The target was a protein-tyrosine-phosphatase from Trypanozoon, possibly a single domain of it, and the starting design was a 63-residue minibinder.

Target sequence: MESVLSCNWRSMIVPSNFGYVEERIYRCGAPEPCHYGFLASLKLRTCVLLTDSHDEAFVQWLRENNIRTVCPLHDDSHPSRTCVEMSGVGHHRGSMTLSEPVVVGILHELIDPISYPLLLTCSMGRYRTGIVCGCLRKLQGWNLVSILEEYRRYAQDKSRADNEEFIALFDRDLVSTELKNGRKPTILFYEND

Starting binder sequence: GRDERIARFLKEAEALIEMMLESLAAVAASGDEELREEQVRQVKQFIENAVVALSEMRDHPSR

The two are predicted to dock like this:
């Protein structure tokens, strides 16, 4: 039993920039061992790692806890390369942002309830995580002002204009809402629709 | 529908807040003031963002 009432508070520290995106969807900065107990209490099924390089301790912890790891910045065509190599291609002016196709792929994970509970992480939980969440809110039909205000709150009012522009220009129609095996995106539709 | 989704959101948020407050109480008892201040900021931020997200769910439903 991963006890919420556990007496080992040193392993129950709340991760940096932790947030509740939707039912069973969470976000935070890169976890450290002191955060693992708190994360265990979330009963995660999936973790999306938006970092450039692997934190080996965290990846091992995810594996030991049977949490599916999604690394969309990892170049599978060159398995000897790291996420740093993919980030290296993007180290020019836009290197802190995600490409549109990568964001679409992540959104397909986020709208499929088979992936829940799901955690989104990047280094500080600000920029890459913020872009993904902002684009998710576009799928959910939030108005742009509300979307950008959420982005700025997690970026602690040090938002980047290129990230806001990416979110503002993101085309929600790029994301198919038809899921396999009769599943429906629970965070996009209500039962009484 | 929307009411049921809002209820589930609130139930989960309440459970998370309770867990965070228990952690915060233990941190406070430890005497590590720097950690306590940091954790207070995390809990405060979580609550503020959850309240805003709840408001958006009521006013701008996903469809």
């Amino acid at each position: 039993m991963e006890s919420v009432l556990s007496c080992n508070w040193r392993s129950m520290i709340v991760p940096s920039n932790f947030g509740y995106v939707e039912e069973r969807i969470y976000r935070c900065g890169a976890p450290e061992p002191c955060h693992y107990g708190f994360l265990a209490s979330l009963k995660l099924r999936t973790c999306v790692l938006l970092t450039d390089s692997h934190d080996e301790a965290f990846v091992q912890w995810l594996r030991e806890n049977n949490i599916r790891t999604v690394c969309p910045l990892h170049d599978d065509s060159h398995p000897s390369r790291t996420c740093v190599e993919m980030s290296g291609v993007g180290h020019h002016r836009g290197s802190m942002t995600l490409s549109e196709p990568v964001v679409v792929g992540i959104l397909h994970e986020l709208i499929d309830p088979i992936s829940y509970p799901l955690l989104l992480t990047c280094s500080m939980g600000r920029y890459r995580t913020g872009i993904v969440c902002g684009c998710l809110r576009k799928l959910q039909g939030w108005n742009l002002v509300s979307i950008l205000e959420e982005y700025r709150r997690y970026a602690q009012d040090k938002s980047r204009a290129d990230n806001e522009e990416f979110i503002a220009l993101f085309d929600r129609d790029l994301v198919s809402t038809e899921l396999k095996n009769g599943r429906k995106p629970t965070i996009l539709f209500y039962e009484n629709d | 529908g929307r009411d049921e989704r809002i209820a589930r959101f609130l139930k989960e948020a309440e459970a998370l807040i309770e867990m965070m407050l228990e952690s915060l109480a233990a941190v406070a008892a430890s005497g590590d003031e720097e950690l306590r201040e940091e954790q207070v900021r995390q809990v405060k931020q979580f609550i503020e963002n959850a309240v805003v997200a709840l408001s958006e769910m009521r006013d701008h439903p996903s469809r």

The binder lay against the site as a pair of helices. Its first helix ran from the target's acidic Glu22 and Glu23, across Tyr20, Tyr26, Phe18 and Phe38, to Met12 and Trp9. Its second followed the target loop from Ile13 to Phe18, then passed Arg153, Tyr154, Ser146 and Trp142. Both ends of the binder lay near the target's C-terminal loop.

All structures and binding effects described here are computed estimates that experiments would have to confirm. Substitutions always refer to the binder, and each round was compared with the baseline, the best design up to that point.

## Round 1: positions 22, 26 and 62

Glu22His/Ala26Gly/Ser62Asp left predicted binding essentially unchanged. In the first helix, Glu22 had only grazed target Val4, while Ala26 had rested on target Trp9; Ser62, in the tail, had brushed target Tyr190. None of the replacements held a steady contact. The lost interactions were probably minor, or offset by new ones elsewhere, and the starting design remained the baseline.

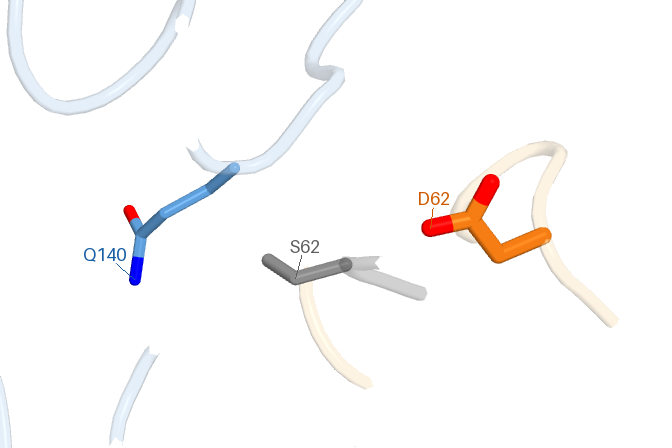
Ser62Asp near target Gln140, with the old binder laid onto the new pose, the old side chain in gray, the new one in orange and target residues in blue. Each close-up shows one of several predicted models, with close polar atoms joined by dashes; the description keeps to bonds found in a majority of the models.

## Round 2: positions 8 and 16

Arg8Asn/Leu16Lys was predicted to impair binding and was set aside. Asn8 still touched target Glu23 but could not reproduce the arginine's salt bridge. Leu16, midway along the first helix, had sat against target Tyr20 and Tyr26, whereas the lysine left both rings for target Leu42. Either loss could have mattered, since the acid favors a positive partner and the rings suit a nonpolar one.

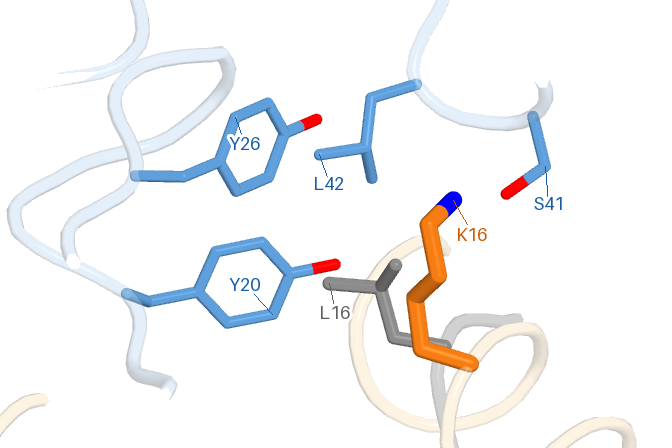
Leu16Lys with target Tyr20, Tyr26, Ser41 and Leu42.

## Round 3: positions 22, 49 and 61

Glu22His/Asn49Tyr/Pro61Ile came out far behind in the prediction. Asn49, in the second helix, had hydrogen-bonded to target Arg153 and leaned on Tyr154. The bulkier tyrosine lay against target Glu150 and Tyr154 without that bond. This was the likeliest cause, because Glu22His had appeared in a neutral round and Pro61 had only skimmed target Tyr190, although losing proline could also have loosened the tail.

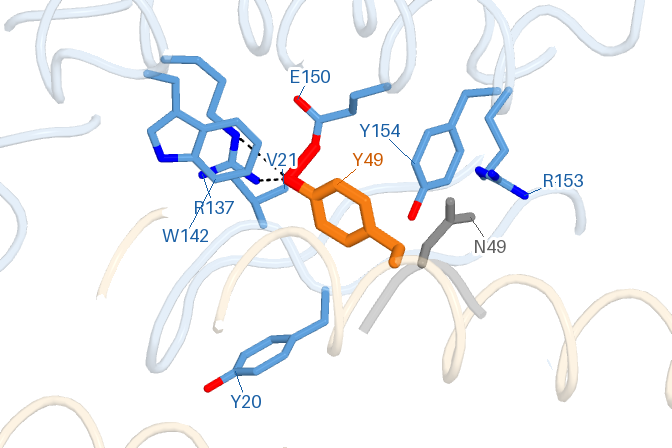
Asn49Tyr among target residues including Glu150, Arg153 and Tyr154.

## Round 4: positions 8 and 19

With Arg8Tyr/Met19Arg, the design ranked level with the baseline, which was retained. Tyr8 exchanged the salt bridge to target Glu23 for packing against Glu23 and Arg24. Arg19 gave up the methionine's contact with target Met12, but stayed on Phe38 and Ser41 and hydrogen-bonded to the serine. Gains and losses may have balanced, and the salt bridge from position 8 appeared replaceable.

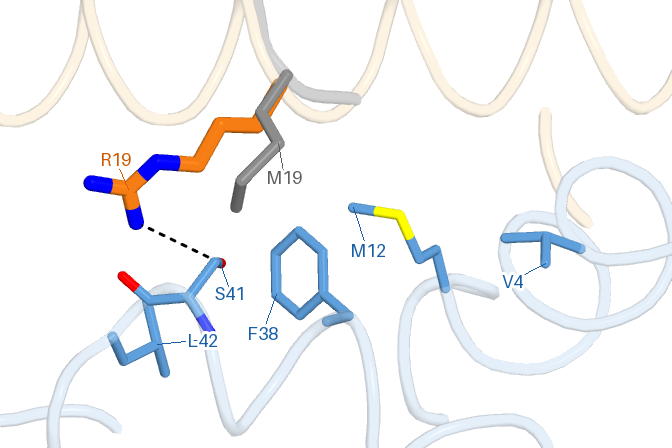
Met19Arg with target Met12, Phe38, Ser41 and Leu42.

## Round 5: positions 5, 42 and 62

Arg5Glu/Gln42Ile/Ser62Ala made no appreciable difference to the prediction and was not adopted. Glu5 lost the arginine's salt bridge to target Glu22 and its hold on Ile187. In the second helix, Ile42 kept the glutamine's contact with target Val14, but neither that with Ser16 nor the hydrogen bond to the Asn17 backbone. Ala62 remained peripheral. The contacts did not explain why these losses cost so little.

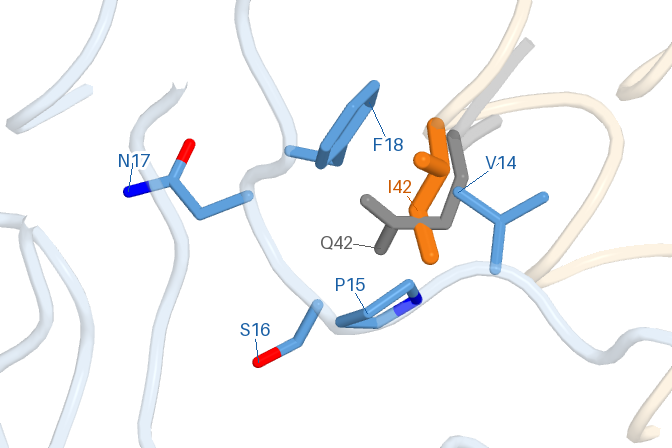
Gln42Ile beside the target loop from Val14 to Phe18.

## Round 6: positions 1 and 62

Gly1Ser/Ser62Asn ranked about the same as the baseline, which again stood. Ser1, like the glycine, only brushed the target's C-terminal loop. Asn62 settled against target Phe189 and Tyr190, closer than the serine had come, but contact between such presumably mobile ends seemed to be worth little.

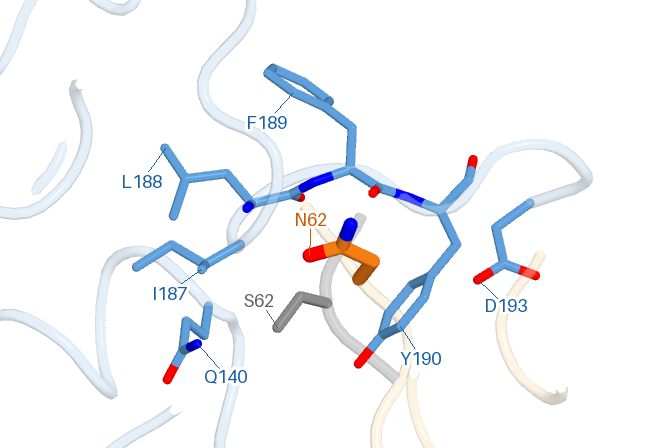
Ser62Asn near target residues including Phe189, Tyr190 and Asp193.

## Round 7: positions 20 and 52

Met20Arg/Val52Ala was predicted to impair binding severely. Met20, in the first helix, had filled a hydrophobic patch formed by target Val14, Phe18 and Phe38, of which the arginine reached only Val14. In the second helix, shortening Val52 nearly removed its contact with target Arg153. Placing a charge on the nonpolar patch was plausibly the greater penalty, though the two changes were not separated.

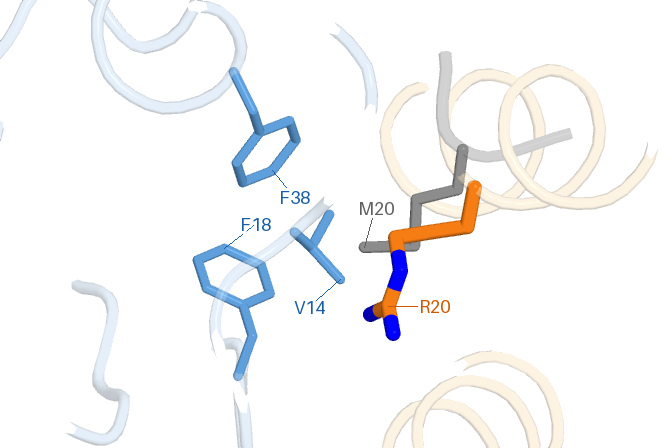
Met20Arg with target Val14, Phe18 and Phe38.

## Round 8: positions 1 and 42

The prediction put Gly1Tyr/Gln42Met behind the baseline. Tyr1 was as marginal as the glycine, just reaching target Asp193. Met42 preserved contact with target Val14 and Ser16 but had no amide to bond to the Asn17 backbone. Since Ile42 had lost the same bond in a neutral round, that loss alone was not a sufficient explanation.

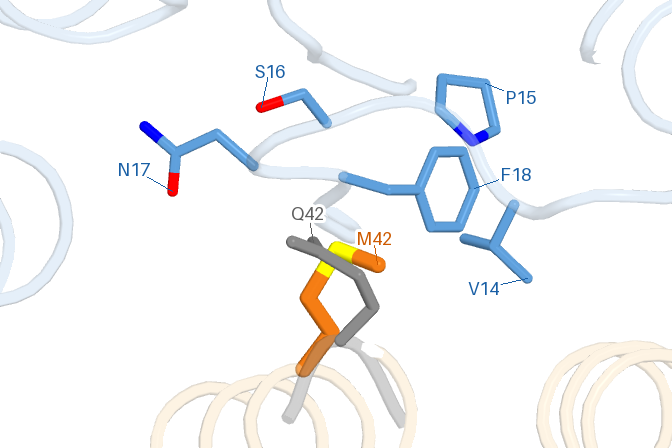
Gln42Met against target Val14, Pro15, Ser16, Asn17 and Phe18.

## Round 9: positions 2, 13 and 52

Arg2Tyr/Ala13Asp/Val52Pro ranked lower and was discarded. Position 2 had no steady partner before or after, Asp13 lay on target Tyr20 as the alanine had, and Pro52 still met target Arg153. With these contacts unchanged, the cost may have come from confining a carboxylate against an aromatic ring, or from straining the second helix with proline.

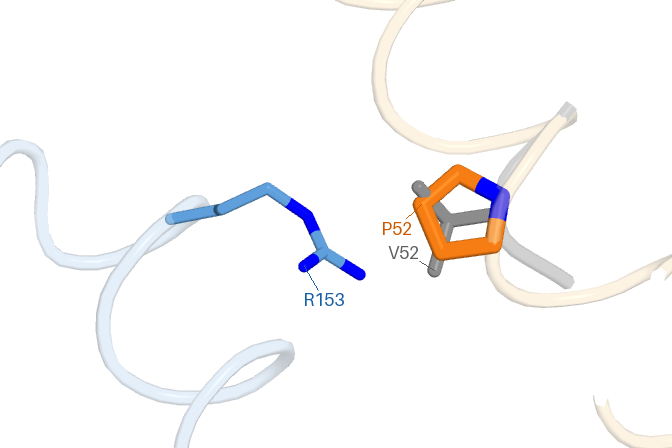
Val52Pro beside target Arg153.

## Round 10: positions 26 and 60

Ala26Lys/His60Ile was predicted to improve binding. His60, just beyond the second helix, had scarcely touched target Asn143, whereas the isoleucine nestled against target Trp142 and Tyr190. Lys26 kept the alanine's contact with target Trp9, offering the ring a longer aliphatic chain. The new hydrophobic packing at position 60 was the more evident explanation, though neither substitution was tested alone. Both entered the baseline.

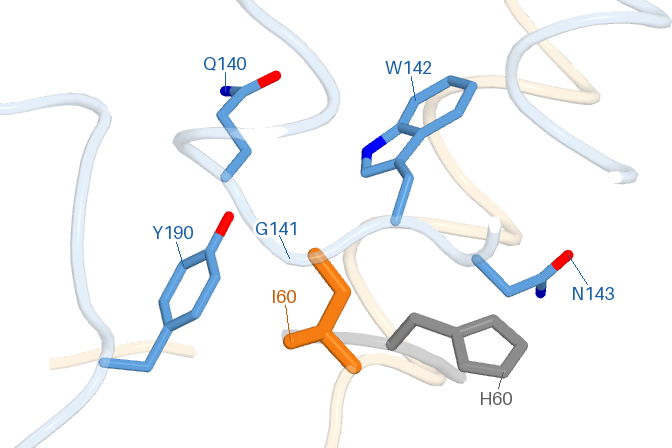
His60Ile with target Gly141, Trp142, Asn143 and Tyr190.

## Round 11: positions 2, 20 and 42

Arg2Val/Met20Ala/Gln42Arg came out behind the new baseline in the prediction. Val2 lost the contact that Arg2 now made with target Tyr190. Ala20 was too short to cover the hydrophobic patch, only grazing target Val14 and Phe38. Arg42 moved its hydrogen bond from the backbone of target Asn17 to that of Val14 and lay along Val14, Pro15 and Ser16. As in round 7, uncovering the patch was a likely contributor.

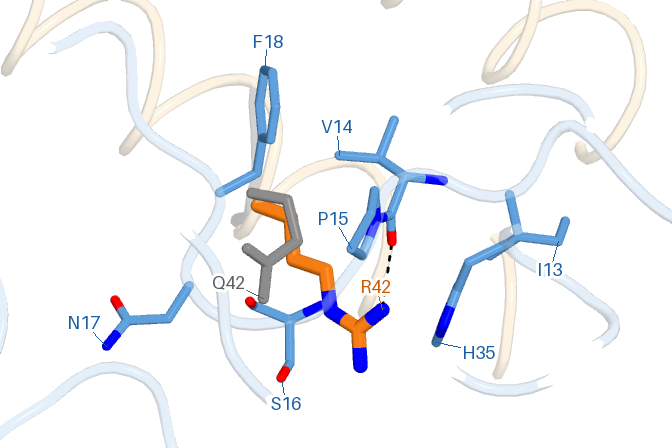
Gln42Arg along the target loop from Ile13 to Phe18.

## Round 12: positions 23, 30 and 56

Ser23Ile/Ser30Tyr/Glu56Asn ranked higher. Ser23 had hydrogen-bonded to the backbone of target Met12; the isoleucine instead packed against Met12, Val14 and Phe38, extending the nonpolar surface begun by binder Met20. Tyr30 presented a ring to target Trp9 in place of a small serine. Asn56 preserved the glutamate's contacts with target Trp142 and Ser146, including the hydrogen bond to the serine. Greater hydrophobic burial probably underlay the joint gain, and all three substitutions were carried forward.

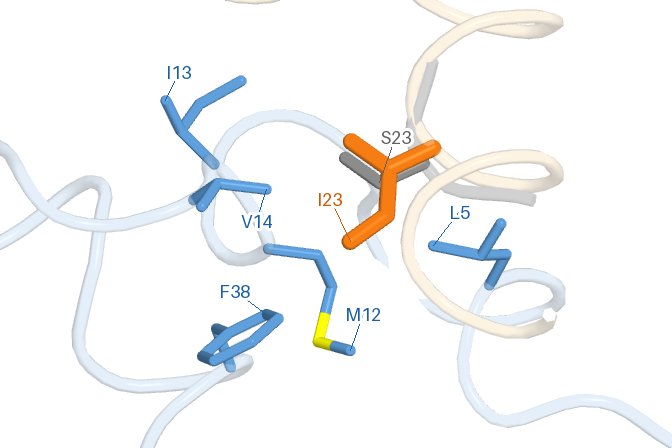
Ser23Ile among target Leu5, Met12, Ile13, Val14 and Phe38.

## Round 13: positions 20 and 46

Met20Gln/Phe46Lys fell far behind in the prediction. Gln20 withdrew from target Phe18 and Phe38 and hardly reached Val14. Phe46, in the second helix, had covered target Phe18, Gly19 and Tyr20, but the lysine made only a hydrogen bond to the Phe18 backbone. Polar groups appeared to be poor replacements in this hydrophobic center of the interface.

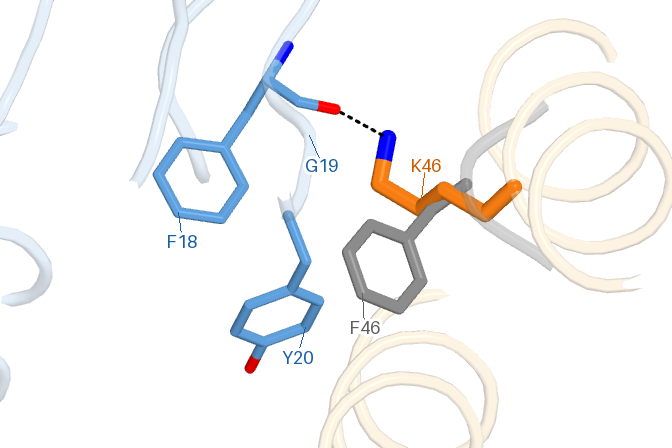
Met20Gln/Phe46Lys, seen at position 46 with target Phe18, Gly19 and Tyr20.

## Round 14: positions 13, 30 and 63

Ala13Asp/Tyr30Phe/Arg63Leu ranked much lower. Asp13 hydrogen-bonded to target Tyr26 where the alanine had lightly touched Tyr20, and Phe30 stayed on target Trp9. Leu63 kept contact with target Phe189 but lost the backbone hydrogen bond to Tyr190. The binder also shifted, pulling Arg5 off target Ile187 and placing its Glu12 near the like-charged target Glu23. Asp13, shared with the lower-ranked round 9, may have been hard to accommodate.

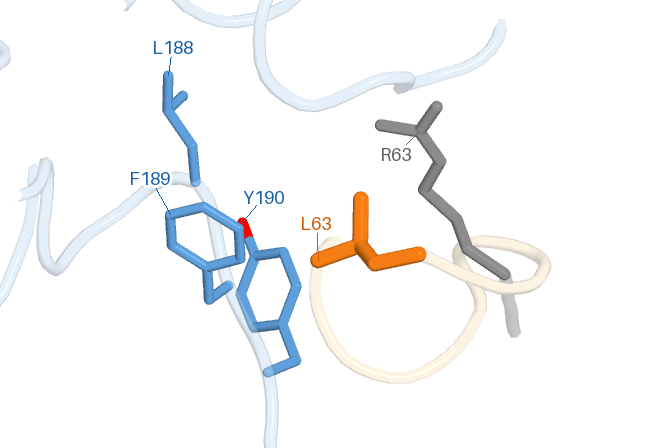
Arg63Leu with target Leu188, Phe189 and Tyr190.

## Round 15: positions 2, 5 and 56

Arg2Tyr/Arg5Ala/Asn56Glu was predicted to impair binding. In this baseline, Arg5 paired with target Glu22 and hydrogen-bonded to the backbone from Ile187 to Phe189; alanine did neither. Tyr2 lost the arginine's contacts with target Tyr190 and Asp193, while Glu56 matched those of the asparagine. Release of the target's C-terminal loop could explain the result, although Arg5 had been replaced without net cost in round 5, when it was less engaged.

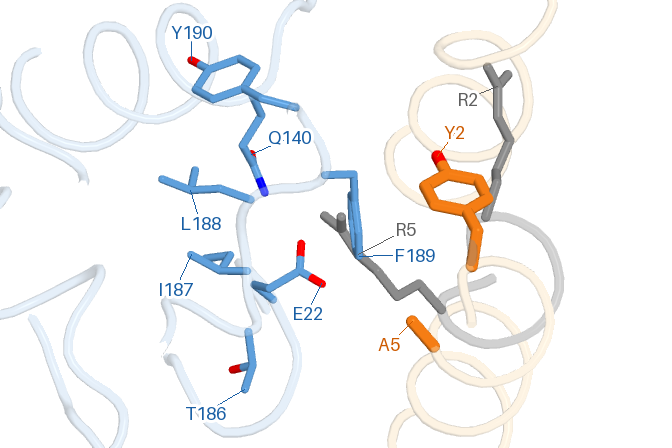
Arg2Tyr and Arg5Ala with target Glu22 and Thr186 to Tyr190.

## Round 16: positions 2 and 35

Arg2Phe/Leu35Asp ranked below the baseline. Phe2 only skimmed target Glu191 and Asp193, losing the packing on Tyr190 and the backbone hydrogen bond to Asp193. Leu35, early in the second helix, had spanned target Trp9 and Ile13, but the aspartate touched only Trp9. A short, charged side chain probably suited this nonpolar surface poorly, though either change could have contributed.

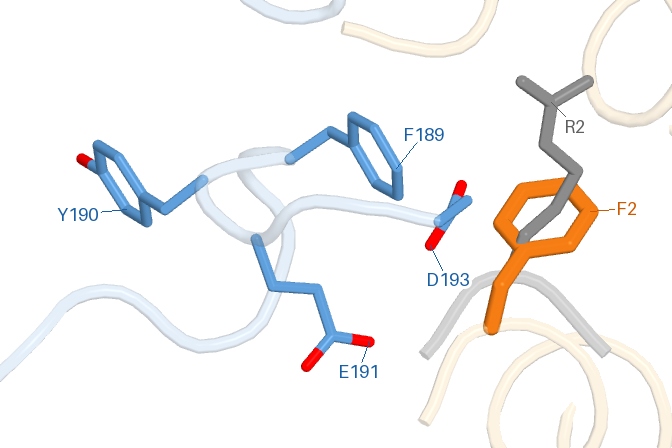
Arg2Phe near target Phe189, Tyr190, Glu191 and Asp193.

## Round 17: positions 46 and 62

Phe46Met/Ser62Ala came out behind in the prediction. Met46 retained contact with target Phe18 and Tyr20 but not Gly19, suggesting that a flat ring covered this surface better than a flexible chain. Ala62 touched target Glu191 and lost the hydrogen bond that the serine had by now formed with Asn192. Position 62 had tolerated changes earlier, which pointed tentatively to position 46.

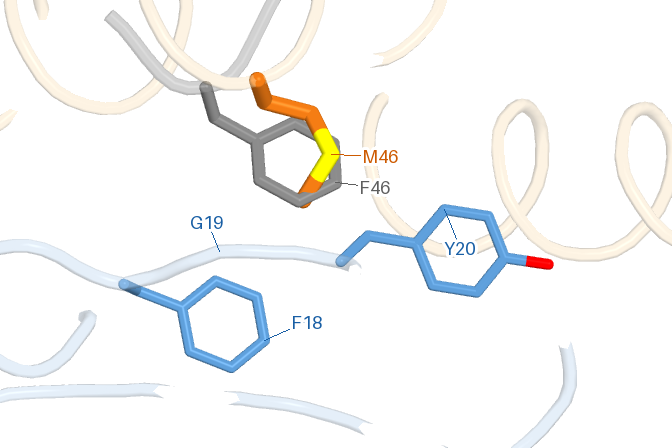
Phe46Met over target Phe18, Gly19 and Tyr20.

## The final design

The best design was that of round 12, which carried Ser23Ile/Ala26Lys/Ser30Tyr/Glu56Asn/His60Ile. It ranked above the starting design, and its interface was predicted with confidence.

Final binder sequence: GRDERIARFLKEAEALIEMMLEILAKVAAYGDEELREEQVRQVKQFIENAVVALSNMRDIPSR

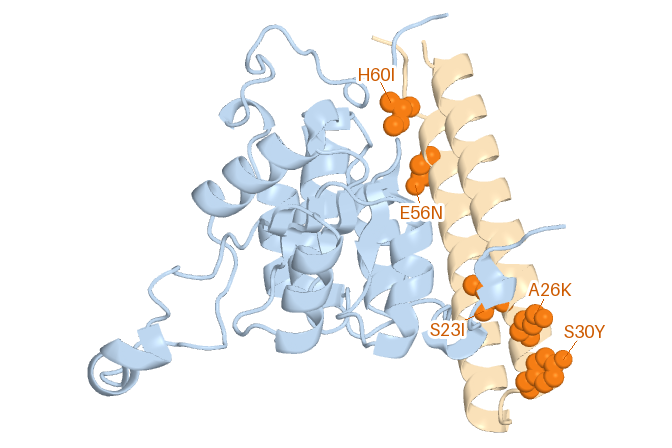
The final complex, with the target in pale blue, the binder in pale orange and side chains that differ from the start as orange spheres.

## What the target asks of a binder

The predictions favored a continuous hydrophobic face, although substitutions were always made in groups and individual assignments remain inferences. At its center, binder Met20 and Ile23 covered the patch around target Val14 and Phe38, Leu16 met the target's tyrosines, and Phe46 laid a ring across target Phe18 to Tyr20. The favored designs extended this packing with Lys26, Tyr30 and Leu35 at target Trp9, and with Ile60 against target Trp142 and Tyr190.

Around this face, the predictions favored a small amide at binder position 49 to hydrogen-bond to target Arg153, with valine at 52 beside it and a hydrogen-bonding side chain at 56 for target Ser146. Arginines at binder positions 2 and 5 appeared useful once they engaged the target's C-terminal loop, while positions 8, 19 and 62 allowed some variation. The predictions argued against charged, polar or very small residues at binder position 20, loss of the ring at 46, lysine at 16, aspartate at 13 or 35, tyrosine at 49, and proline within the second helix.